Editing a minibinder against a Flavobacteriales SRPBCC family protein

A phenylalanine in a loop of the target, an SRPBCC family protein from Flavobacteriales, meets several side chains of an 81-residue minibinder. Around it lies a largely hydrophobic site. All structures here are computed, and every binding effect is a prediction drawn from them rather than a measurement.

Target: MKITREIESLENSIKSLINFFEEIKNYKKIFDEDITSFEVLNENTFRLKIGSFPNISLTHKKTSNNSFSLKSNSDNFDFEIHINLSEINMSSTKCQIIFNGNFSTMIEMMAKKPLENFLTNISKKIEGLVLIN

Starting binder: NNPALKALKSPLAQALLIIAVGEVLEPAFKKALKNPGDLSEAEKILKKKFPGFSDKDIKRIARRLYRLFLREKKKLAKKKQ

That phenylalanine is target F53; the binder has an F53 of its own. Binder helix 2 runs past target I50, F77, F103, L115 and F118, while helix 4 covers target M106, M109 and M110. Each candidate edits the running best, initially the starting binder, and edits always name binder residues.

Candidate 1. A7F/L17N weakens predicted affinity and is set aside. Position 7 in helix 1 and position 17 in helix 2 touch target F53 both before and after. The contacts do not explain the loss, though a polar asparagine may suit that ring less well than leucine.

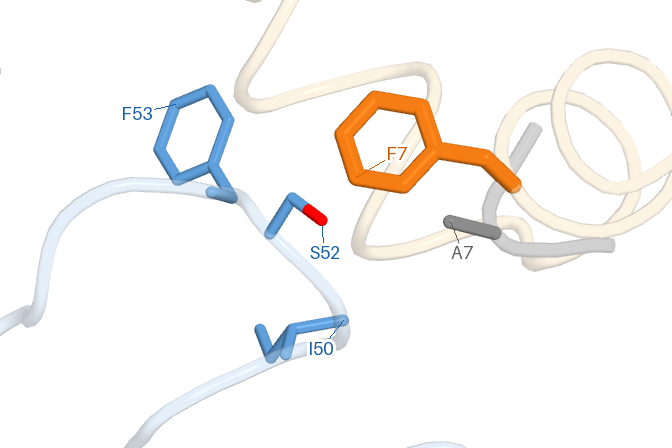
A7F near target I50, S52 and F53, with the old side chain gray, the new one orange and target residues blue. In every panel, a dashed line is a polar contact in that particular model; the text goes by what most predictions agree on, which may be fewer bonds.

Candidate 2. For I19L/F53Q, the computed result is parity with the running best, so neither edit is kept. In helix 2, leucine 19 retains target F77 and F103 and adds L115. Binder loop residue 53, which rested against target S52, now also hydrogen-bonds to it as glutamine, without a net benefit.

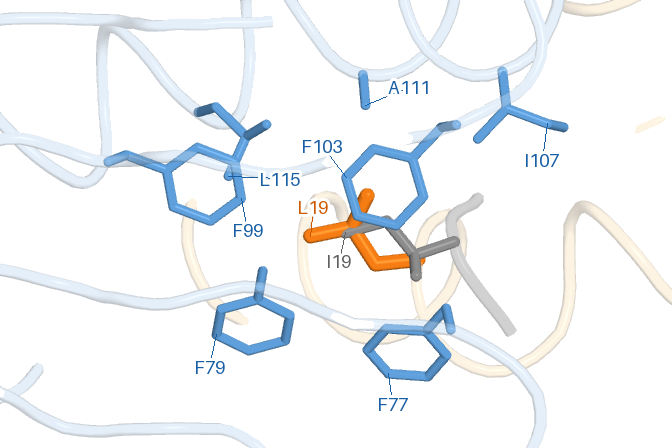
I19L among target F77, F79, F103 and L115.

Candidate 3. Computationally, the binder carrying L17H/I18H/E26P binds far less favorably than the running best and is dropped. No reliable pose emerges. These helix 2 positions had covered target F53, M110/A111 and M106, respectively. Histidines bring polarity to greasy surfaces and proline can break a helix, so any of the edits could be responsible.

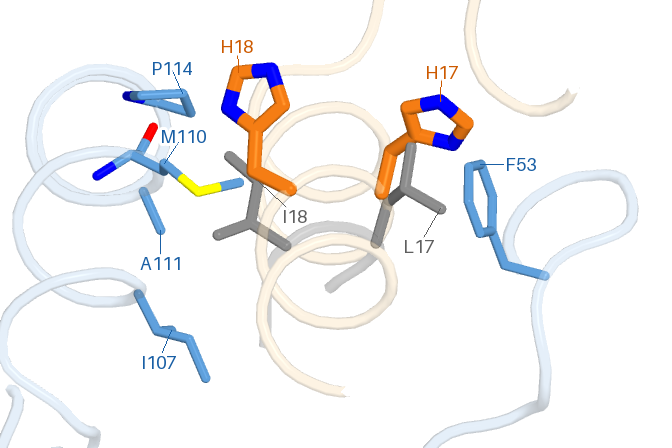
L17H and I18H with target F53, I107, M110 and A111.

Candidate 4. The predicted effect of S10N/F50S is about null, and the running best stays. Loop residue 10 goes from touching target D34 to hydrogen-bonding with D32 and D34 and contacting I50. Loop residue 50 gives up its ring's hold on target F53 and P54, only grazing S52 and P54. Gains and losses may cancel.

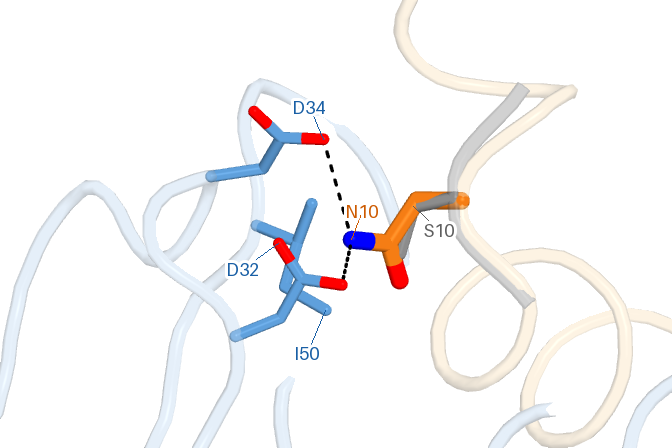
S10N beside target D32, D34 and I50.

Candidate 5. Modeled binding by A13R/I19W/F50L trails that of the running best, which stands. In helix 2, arginine 13 adds target I50 to F53, and tryptophan 19 adds F79 and F99 to F77 and F103. Loop leucine 50 keeps target F53 but loses P54. Wider contact is not necessarily a better fit: the indole may crowd its site, or the charge may sit poorly among nonpolar groups.

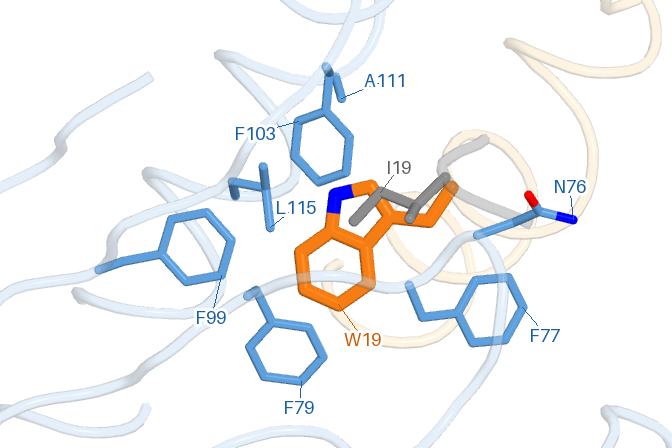
I19W among target F77, F79, F99 and F103.

Candidate 6. L12V/A15S/E26D sharply weakens predicted affinity and is discarded. The model cannot place the binder with confidence. In helix 2, L12 had met target I50 and F118, A15 had met L115, and E26 had met M106. Shorter reach at 12, a hydroxyl at 15 and poorer helix formers throughout are plausible, inseparable causes.

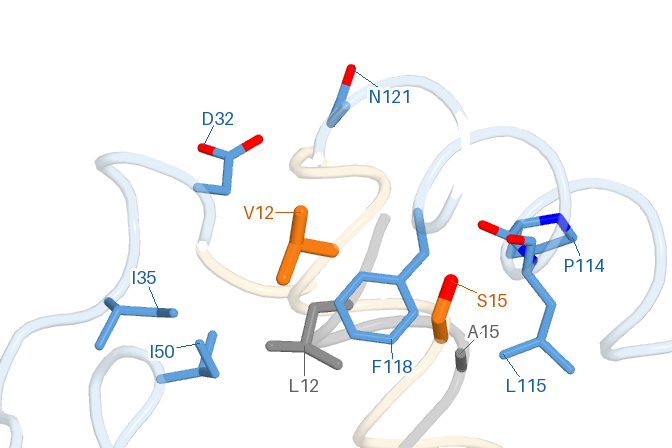
L12V and A15S with target I50, P114, L115 and F118.

Candidate 7. For S10N/A13V, predicted binding is level with the running best, and nothing carries forward. Loop asparagine 10 trades target D34 for I50, this time without the hydrogen bonds. Valine 13 in helix 2 keeps target F53 and adds I50, a chemically reasonable pairing that brings no evident gain.

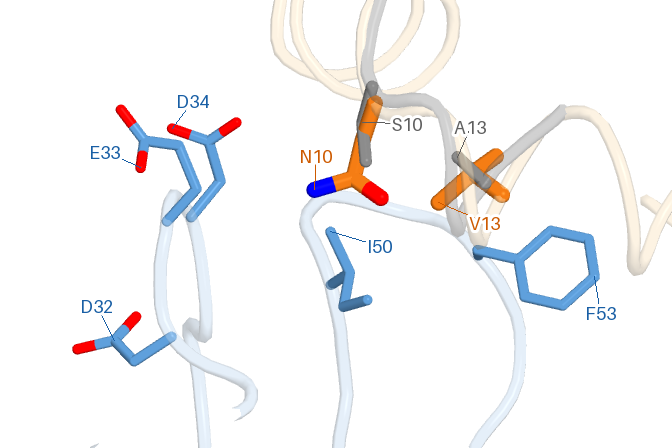
S10N and A13V near target D34, I50 and F53.

Candidate 8. Computationally, L12I/F69Q binds comparably to the running best and is not adopted. Isoleucine 12 in helix 2 matches leucine in size and preserves the contacts with target I50 and F118. Glutamine 69 in helix 4 still spans target M106 and M110, suggesting that an aromatic ring is not essential there.

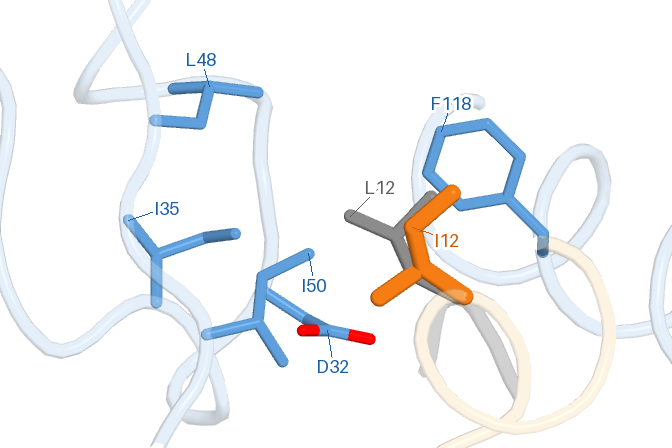
L12I beside target L48, I50 and F118.

Candidate 9. The computed effect of A15V/I19L is favorable, making it the running best. In helix 2, valine 15 adds target P114 to L115, and leucine 19 adds F79 to F77 and F103. Binder K6 also gains a salt bridge to target D34. Modest nonpolar changes plausibly fill the site better. I19L brought no net gain in candidate 2, which hints at valine, but neither edit is tested alone.

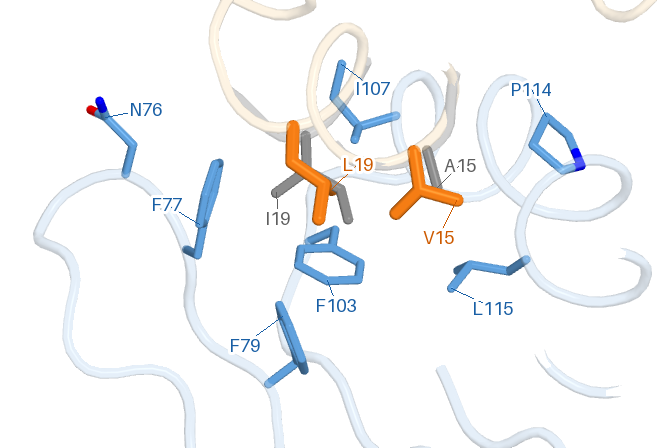
A15V and I19L with target F77, F79, F103, P114 and L115.

Candidate 10. Predicted binding by S10N/E72F/K73W surpasses that of the running best, and all three edits carry forward. Loop residue 10 keeps the hydrogen bond to target E33 that it has in the running best and adds I35. In helix 4, phenylalanine 72 extends from target M109 to M106, replacing a charge with a ring well suited to methionines. Its neighbor 73 has no persistent target contact as either lysine or tryptophan. The ring at 72 is an attractive but unisolated explanation.

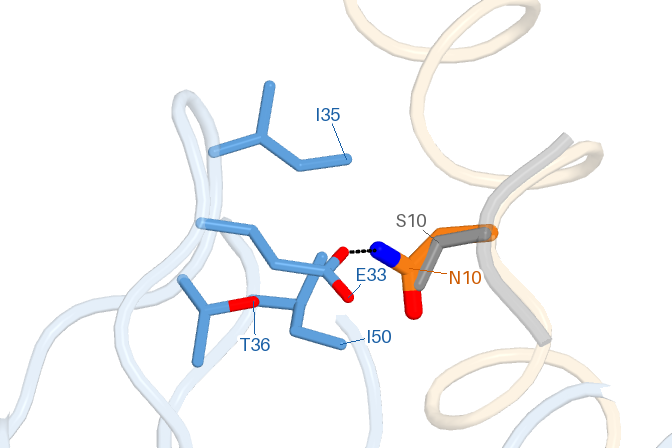
S10N near target E33, I35 and I50.

Candidate 11. V15I/L16M leaves predicted affinity about as it is and is not retained. In helix 2, isoleucine 15 adds target F118 to P114 and L115. Methionine 16 keeps target P54, N55 and I56 but exchanges F77 for L48 and I50. Both side chains remain nonpolar, and the site seems to accommodate the rearrangement.

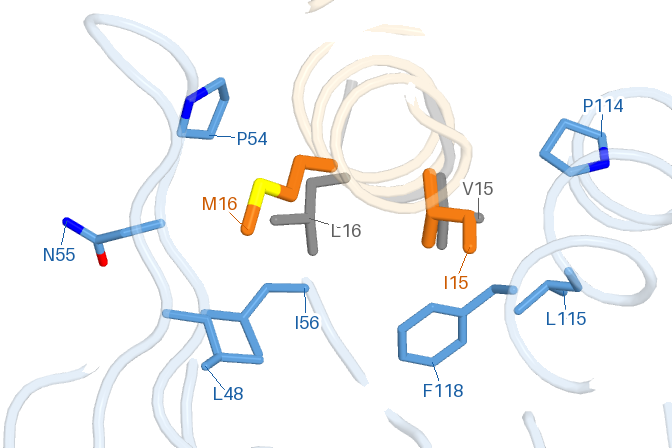
V15I and L16M with target L48, P54, I56, L115 and F118.

Candidate 12. For A7V/L12Y/E23D, the computed result is a large loss, and the running best holds. Valine 7 in helix 1 still meets target F53; aspartate 23 in helix 2 preserves the hydrogen bond to S104 and contact with I107. Tyrosine 12 keeps target I50 and F118 but loses L48, and the binder K6 salt bridge disappears. A bulky, hydroxyl-bearing ring may fit poorly in leucine's place.

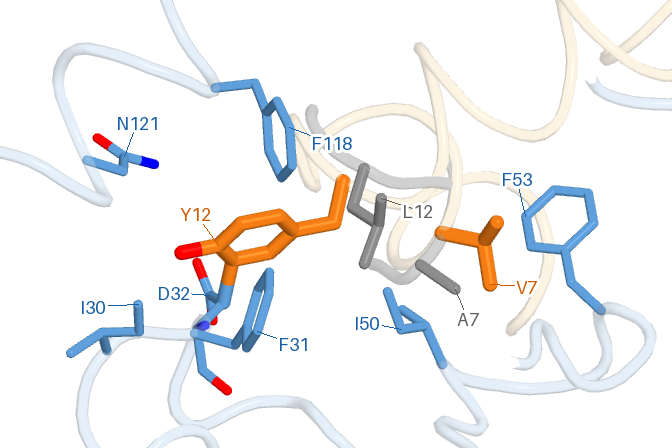
A7V and L12Y with target I50, F53 and F118.

Candidate 13. Computationally, L12R/F69M binds far less favorably than the running best and is dropped. No trustworthy pose is found. L12 in helix 2 had nestled against target L48, I50 and F118, and F69 in helix 4 against M106 and M110. Burying arginine's charge seems a likelier problem than the still nonpolar methionine.

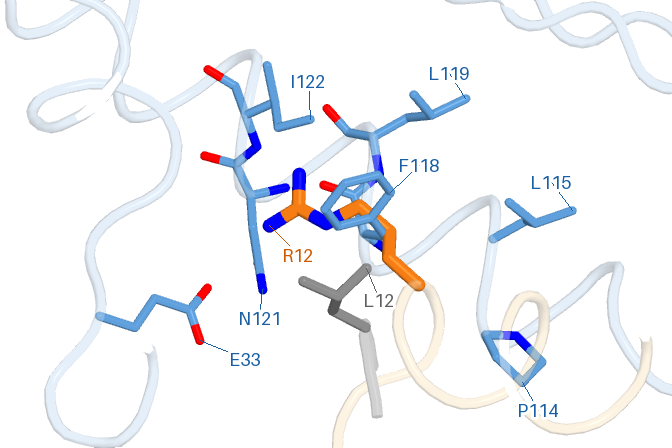
L12R laid onto the earlier design's pose, near target E33, L115, F118 and N121.

Candidate 14. The predicted effect of Q14L/F50Y is favorable, and this becomes the running best. Position 14 in helix 2 touches target P114, and loop position 50 touches target P54, both before and after. Leucine offers proline a more nonpolar partner, while tyrosine preserves an aromatic face. The unchanged partners leave the source of the gain uncertain.

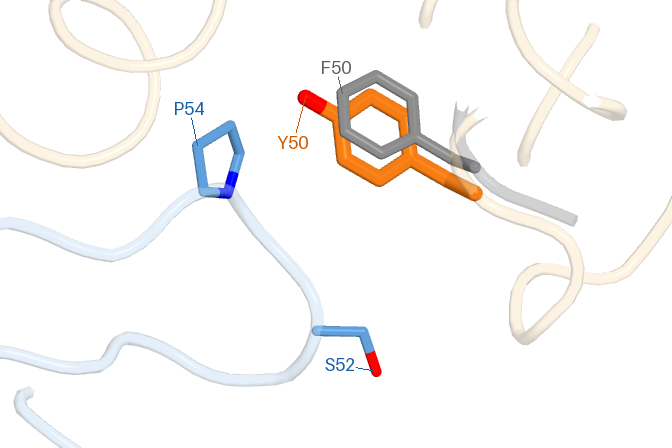
F50Y beside target S52 and P54.

Candidate 15. Modeled binding by V15A/G52M falls far behind that of the running best, so both edits are discarded. Alanine 15 in helix 2 still reaches target P114 and L115, with less bulk. Loop residue 52, previously without a lasting contact, only brushes target S52. Binder L16 and L17 lose target P54. Underfilling at 15 would agree with candidate 9, but losing glycine's flexibility could also matter.

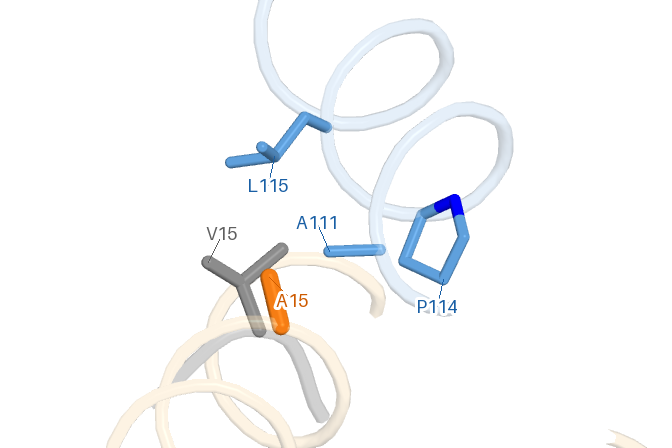
V15A near target A111, P114 and L115.

Candidate 16. E26I/F72P leaves predicted affinity roughly unchanged and is not kept. Isoleucine 26 in helix 2 meets target M106, as glutamate did. Proline 72 in helix 4 retains target M106 and M109 but loses T105. Parity is surprising for a helix breaker, and it cautions against crediting the ring alone in candidate 10.

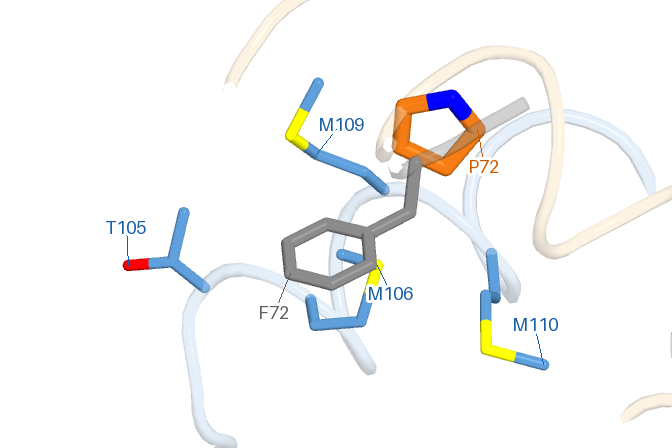
F72P with target T105, M106, M109 and M110.

Candidate 17. For L12F/E26I, the computed result is a loss relative to the running best, which stays. In helix 2, phenylalanine 12 adds target F31 and L48 to I50 and F118, while residue 26 remains on M106. Binder L16 and A20 lose target P54. Since E26I appeared in a neutral candidate, the likelier cause is the larger ring shifting the helix.

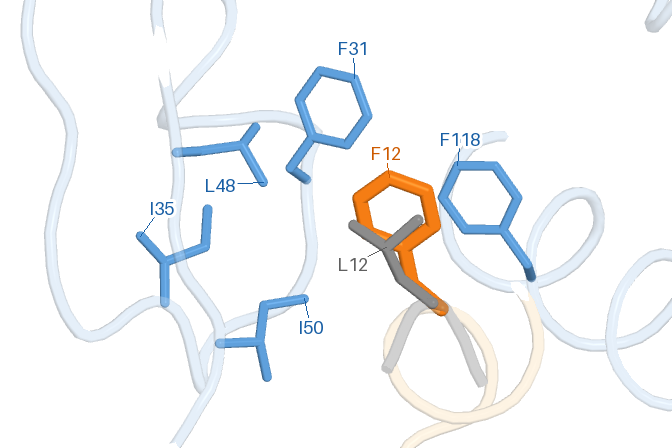
L12F among target F31, L48, I50 and F118.

Candidate 18. Computationally, A4H/F69V binds much less favorably than the running best and is set aside. Position 4 in helix 1 merely skims target F53, and as histidine also S52. Valine 69 in helix 4 keeps target M110 but loses M106. Glutamine spanned both in candidate 8, so short reach or valine's poor helix propensity may be the issue.

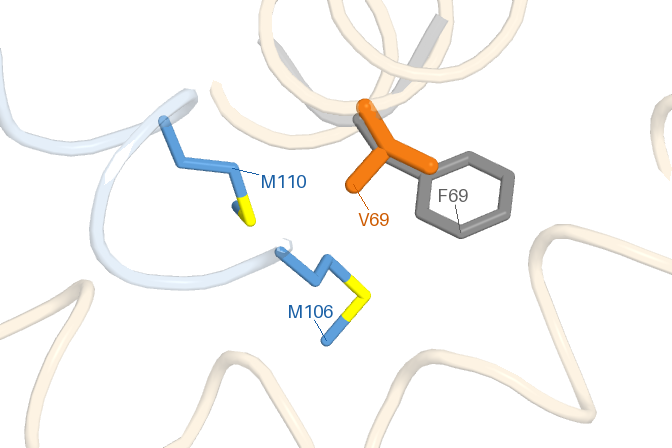
F69V beside target M106 and M110.

The overall best is candidate 14, carrying S10N/Q14L/A15V/I19L/F50Y/E72F/K73W. It is predicted to bind far better than the starting binder, with a confidently modeled interface.

Final binder: NNPALKALKNPLALVLLILAVGEVLEPAFKKALKNPGDLSEAEKILKKKYPGFSDKDIKRIARRLYRLFLRFWKKLAKKKQ

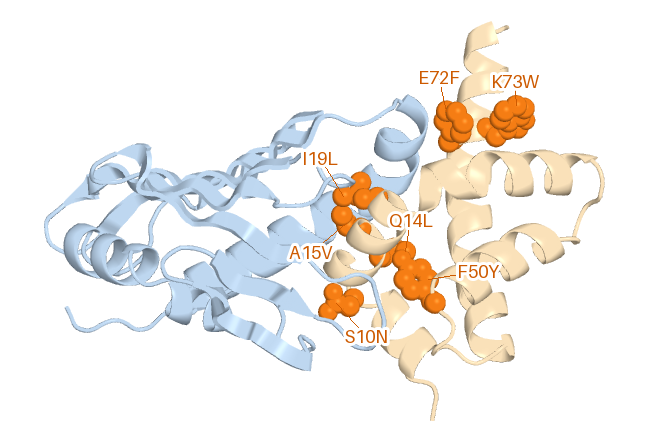
The whole final complex, with the target pale blue, the binder pale orange and side chains that differ from the start as orange spheres.

For this target, the predictions favor a closely fitted nonpolar face on binder helix 2. Position 12 suits leucine or isoleucine against target I50 and F118, and position 15 suits valine or isoleucine against P114 and L115. Leucine serves at 14 on target P114, at 16 on I56 and F77, and at 19 among F77, F79 and F103. Binder L17 and I18 cover target F53 and M110, and Y50 covers P54. On helix 4, position 69 appears to need enough reach for both target M106 and M110, with F72 extending the cover to M109. Polar groups fit at the margins, where binder N10 and E23 hydrogen-bond to target D32 and S104.

The predictions disfavor candidates with aromatic, charged or smaller residues at 12, alanine or serine in place of valine or isoleucine at 15, polar residues at 17 and 18, tryptophan at 19, or valine at 69. Every edit comes with companions, so these preferences remain inferences, and they point toward matching size and chemistry rather than simply adding contacts.